Shaping an antibody against holo-[acyl-carrier-protein] synthase

The surface of holo-[acyl-carrier-protein] synthase covered by this antibody Fv is mostly helical, with a strand along one side. Charged side chains surround a patch of aromatic and other hydrophobic residues.

Target: MPGPGKVSVGIDVVDLDRFEDLLKRHGERAKNRFFTPYERNYCEGWKGGEFACFAGKFAAKEAFLKALGTGLAYGIRWKDIEVRNDKRGTPYLELSGKASALLGGRKVAVSISHSKSTAVAVSMIFPSH

Starting antibody: VH: QVQLVQSGAEVKKPGASVKVSCKASGYTPRFYDDSWVRQAPGQGIEWMGWIFGFVDDTNYAQKVQGRVTMTTDRSTSTAYMDLRSLRSDDTAVYYCARYRYNVSALSSGGPDIEVWGQGTTVTVSS VL: DVVMTQSPLSLPVTLGQPASISCRSSQSLLENDGSNSLNWFQQRPGQSPRRLIYKVSNRASGVPDRFSGSGSGTDFTLKISRVEAEDVGFYYCMQEGRSSNTFGGGTKVEIK

Antibody residues carry the prefix H: or L: for the heavy or light chain, and target residues have none. Numbering is sequential along each chain. All structures here are computational predictions, and all outcomes come from scoring their interfaces, not from measurement. Each variant is built on and compared with the reference, the best design so far.

The first variant changes L:lysine 55 to tyrosine in CDR-L2, where the lysine forms a salt bridge with Asp21. It is inferior by the score, so the lysine stays. The tyrosine cannot be placed reliably, but losing the charge opposite Asp21 is a plausible cause.

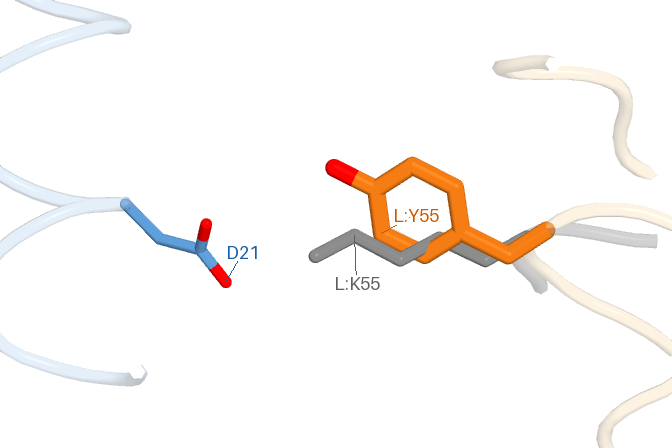
L:lysine 55 to tyrosine beside Asp21, with the old side chain gray, the new one orange and target residues blue. In every panel, a dashed line is a polar contact in that particular model; the discussion ignores those that don't recur across predictions.

In CDR-H2, H:phenylalanine 54 to tyrosine alters a residue that rests against Arg33, Phe34 and Trp78 and hydrogen bonds to Arg33 through its backbone. This is expected to enhance affinity greatly, and it becomes the reference. The tyrosine keeps the Arg33 and Phe34 contacts and hydrogen bonds to Trp78, while H:Asp57 gains a bond to His26. The hydroxyl probably helps by adding a polar link without giving up the ring.

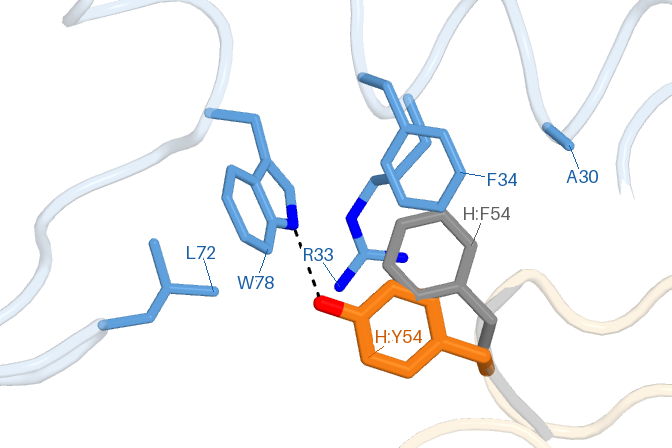
H:phenylalanine 54 to tyrosine among Arg33, Phe34 and Trp78.

H:serine 104 to glycine removes the side chain from a CDR-H3 residue whose backbone bonds to Arg18. The variant is far inferior by the score and is dropped. The glycine's position is uncertain; its extra flexibility may unsettle the loop.

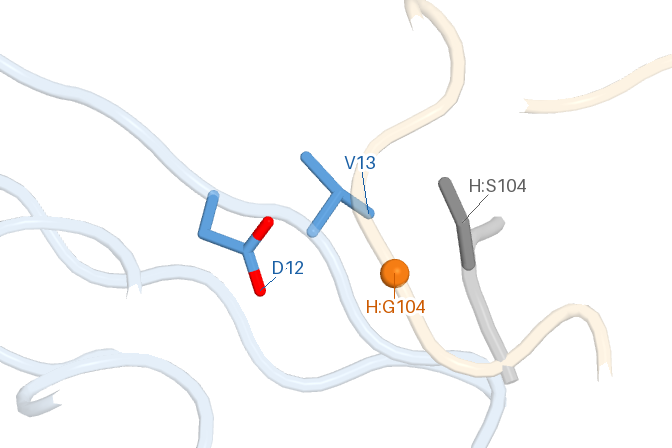
H:serine 104 to glycine near Asp12 and Val13.

Next door, H:valine 103 to isoleucine enlarges a residue that touches Phe19 and shares a backbone hydrogen bond with Asp15. The substitution is expected to enhance affinity and is carried forward. Isoleucine keeps both contacts and also reaches Arg18 and Phe58, suggesting that its extra carbon fills spare room.

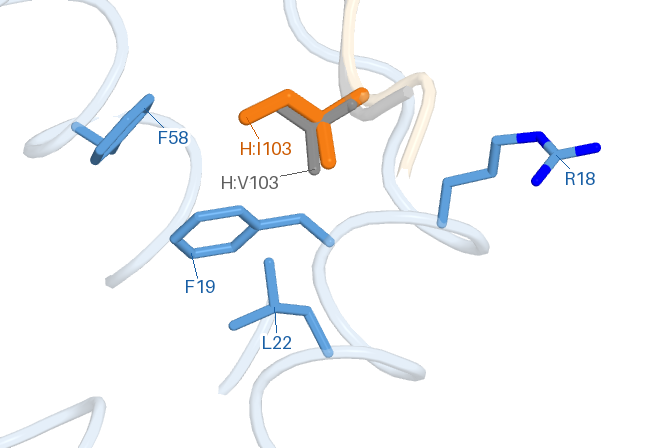
H:valine 103 to isoleucine with Arg18, Phe19, Leu22 and Phe58.

H:aspartate 57 to histidine replaces a CDR-H2 residue that bonds to His26 and lies against Arg29. By the score it is far inferior, and the aspartate remains. Histidine keeps both partners, but H:Ala105 and H:Leu106 lose their hold on Val13. The larger ring may shift the antibody enough to pull CDR-H3 off the target's strand.

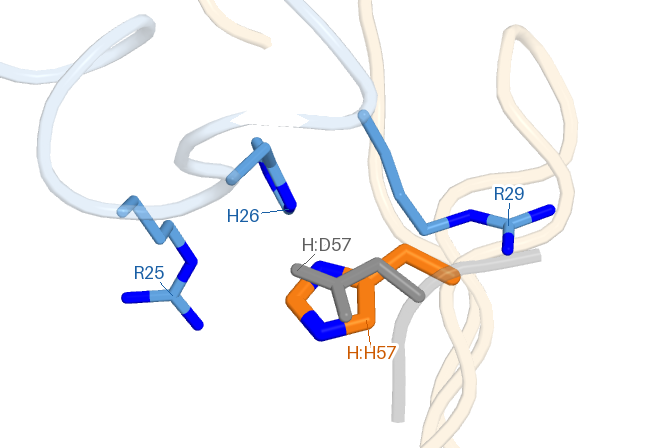
H:aspartate 57 to histidine near Arg25, His26 and Arg29.

Also in CDR-H2, H:tryptophan 50 to phenylalanine changes a ring that covers Arg25 and His26. This is expected to reduce affinity sharply and is not kept. Phenylalanine touches only His26, so spanning both residues seems to take the broader indole.

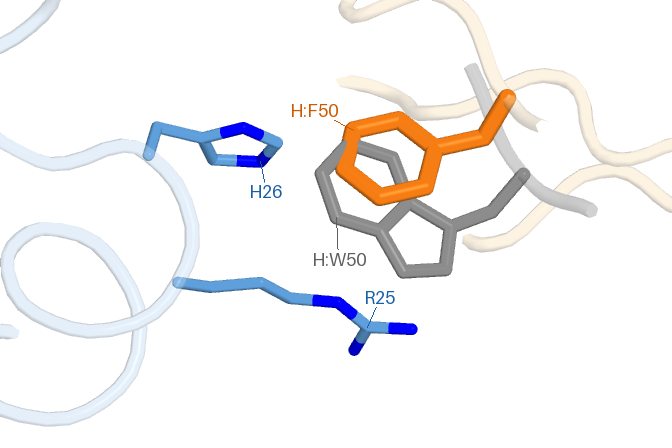
H:tryptophan 50 to phenylalanine beside Arg25 and His26.

Another variant combines H:tyrosine 101 to arginine with H:isoleucine 103 to leucine. The tyrosine sits against Leu22 and His26 and hydrogen bonds to Arg25 and His26; the isoleucine touches Arg18, Phe19 and Phe58. The pair is far inferior by the score, and both are dropped. Arginine loses those hydrogen bonds and brings positive charge close to Arg25. Leucine keeps the isoleucine's contacts and adds Leu22, which H:Phe31 no longer touches. Repulsion is a likely contributor, though the two effects cannot be separated.

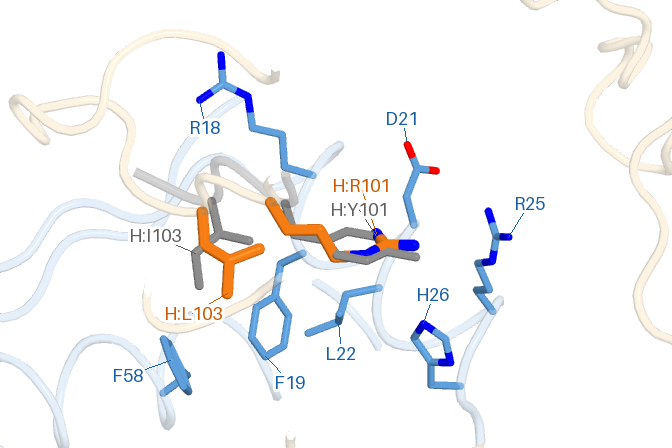
H:tyrosine 101 to arginine and H:isoleucine 103 to leucine, with Phe19, Leu22, Arg25, His26 and Phe58.

H:isoleucine 103 to methionine, made alone, changes the same contact with Arg18, Phe19 and Phe58. It is expected to reduce affinity, so isoleucine stays. Methionine keeps the backbone bond and both phenylalanines but trades Arg18 for Leu22. A flexible, unbranched chain may fit here less snugly.

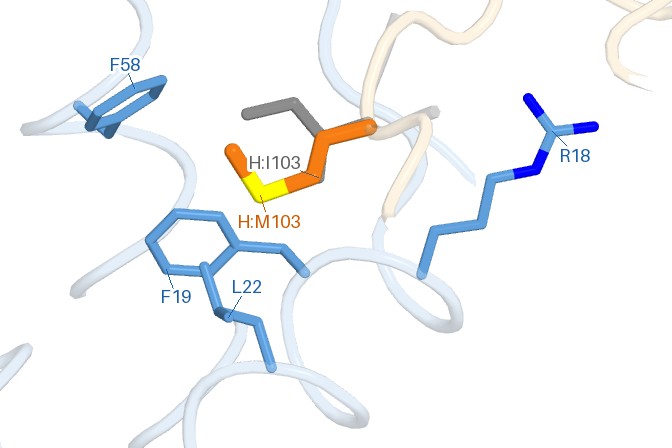
H:isoleucine 103 to methionine among Arg18, Phe19, Leu22 and Phe58.

In CDR-L1, L:serine 35 to lysine replaces a residue with no consistent target contact. The variant is superior by the score and becomes the reference. The lysine has no lasting partner in this model either, so the contacts do not explain the gain.

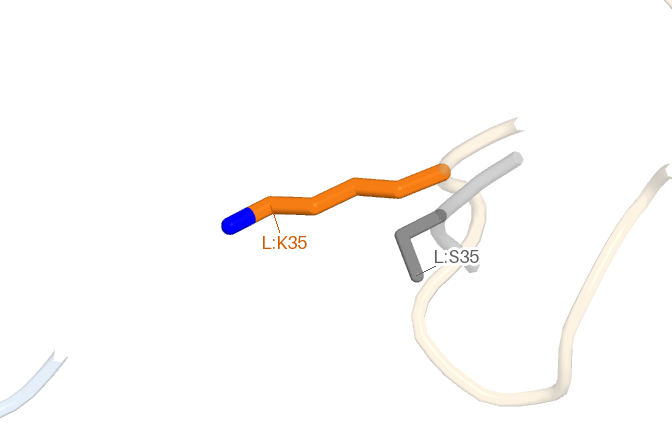
L:serine 35 to lysine, with no target residue close enough to draw.

H:alanine 105 to leucine enlarges a CDR-H3 residue that pairs with the backbone of Val13 and touches Val13 and Asp15. Predicted affinity is essentially unchanged, and alanine is retained. Leucine preserves these contacts and its neighbors reach Ile11 and Asp12, but H:Ser104 loses its bond to Arg18. The gains and the loss may cancel.

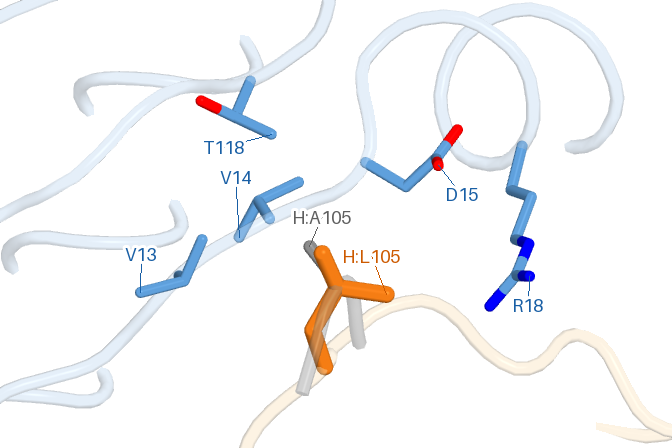
H:alanine 105 to leucine near Val13, Asp15 and Arg18.

Farther along CDR-H3, H:glutamate 114 to tyrosine changes a residue that does not regularly meet the target. The variant is about level by the score, and the reference stands. Tyrosine also finds no stable partner, which probably explains the indifference.

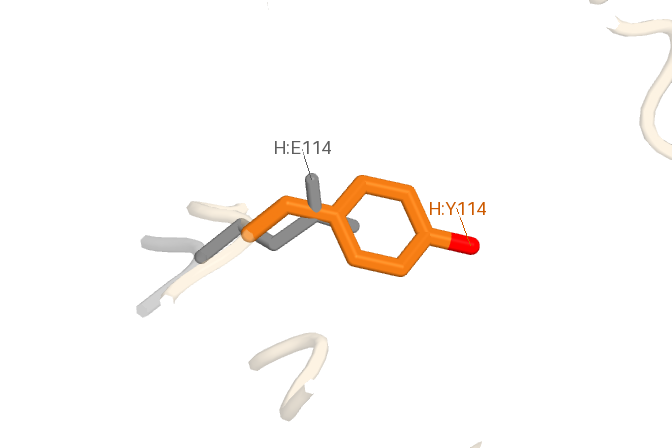
H:glutamate 114 to tyrosine, with no target residue within drawing range.

H:alanine 105 to asparagine comes together with L:lysine 55 to arginine. The alanine lies on Val13 and Asp15, and the lysine pairs with Asp21. The combination is expected to reduce affinity greatly, and neither is kept. Arginine preserves the salt bridge. Asparagine keeps the backbone bond and adds a hydrogen bond to Lys66, but stops nestling against Val13 and Asp15, and H:Ser104 loses Arg18. A polar side chain may suit this spot poorly, although the arginine could share the blame.

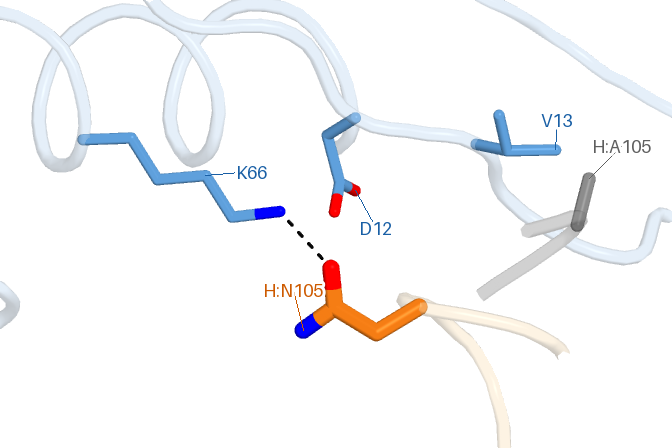
H:alanine 105 to asparagine near Asp12, Val13 and Lys66, with the old antibody overlaid on the new pose.

H:aspartate 33 to glutamate in CDR-H1 is paired with L:serine 99 to arginine in CDR-L3. The aspartate forms a salt bridge with Arg25 and bonds to His26, while the serine has no persistent contact. The variant is superior by the score, and both substitutions join the reference. Glutamate keeps both links, and arginine bonds to the backbone of Arg25. L:Lys35 now pairs with Asp17 and the L:Gly97 backbone bonds to Arg25, although L:Glu96 loses its salt bridge to Arg25 and L:Arg98 approaches the like charge of Lys24. The new polar network apparently outweighs these costs, but neither substitution can be credited alone.

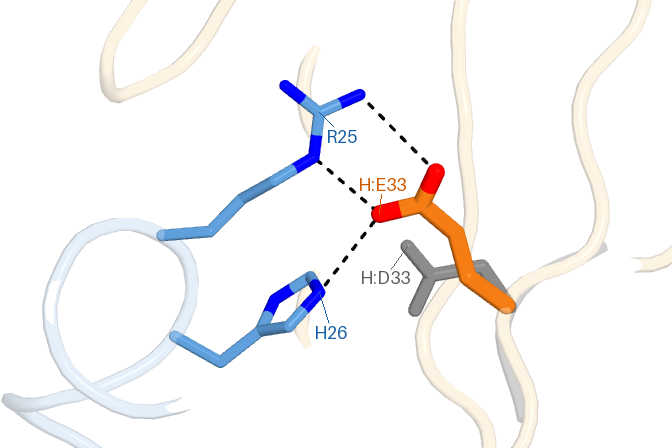
H:aspartate 33 to glutamate beside Arg25 and His26.

H:tyrosine 54 to phenylalanine with H:isoleucine 103 to valine restores two starting residues. The tyrosine bonds to Arg33 and Trp78 and touches Phe34; the isoleucine meets Arg18, Phe19 and Phe58. This is expected to reduce affinity, and the reference holds. Phenylalanine lacks the Trp78 bond and valine misses Arg18, consistent with the earlier single substitutions.

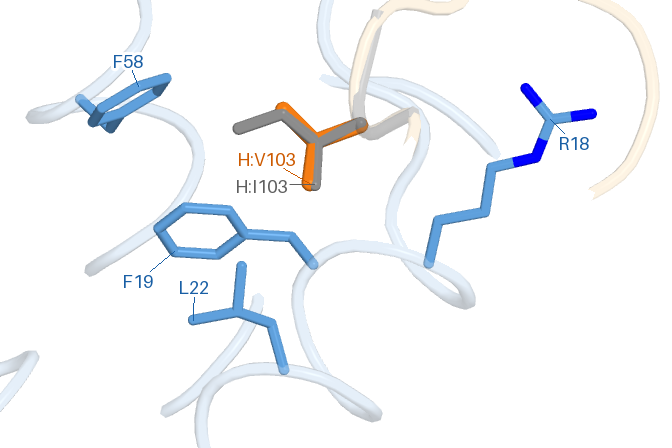
H:isoleucine 103 to valine with Arg18, Phe19, Leu22 and Phe58.

The best design therefore carries H:Glu33, H:Tyr54, H:Ile103, L:Lys35 and L:Arg99. It is far superior to the start by the score, and its interface is predicted with confidence.

Final antibody: VH: QVQLVQSGAEVKKPGASVKVSCKASGYTPRFYEDSWVRQAPGQGIEWMGWIFGYVDDTNYAQKVQGRVTMTTDRSTSTAYMDLRSLRSDDTAVYYCARYRYNISALSSGGPDIEVWGQGTTVTVSS VL: DVVMTQSPLSLPVTLGQPASISCRSSQSLLENDGKNSLNWFQQRPGQSPRRLIYKVSNRASGVPDRFSGSGSGTDFTLKISRVEAEDVGFYYCMQEGRRSNTFGGGTKVEIK

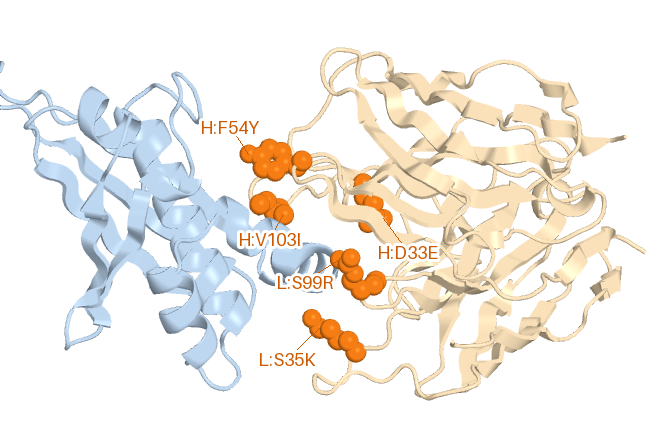
The final complex, with the target pale blue, the antibody pale orange and side chains that differ from the start as orange spheres.

Against this target, the predictions favor an aromatic heavy-chain core: H:Phe31, H:Phe52 and H:Tyr101 around Leu22, a broad H:Trp50 across Arg25 and His26, and H:Tyr54 bonding to Trp78. In CDR-H3 they favor branched H:Ile103 against Arg18, Phe19 and Phe58, followed by H:Ser104 and a nonpolar residue at H:105, with backbone bonds to Asp15 and Val13. Around this core, the preferred design matches charges, with H:Arg30 at Glu62, H:Glu33 at Arg25, L:Lys35 at Asp17 and L:Lys55 at Asp21.

The predictions disfavor glycine at H:104, a smaller ring at H:50, histidine at H:57, methionine at H:103 and tyrosine at L:55. Positive charge at H:101 and asparagine at H:105 also look unfavorable, though each appears only alongside another substitution.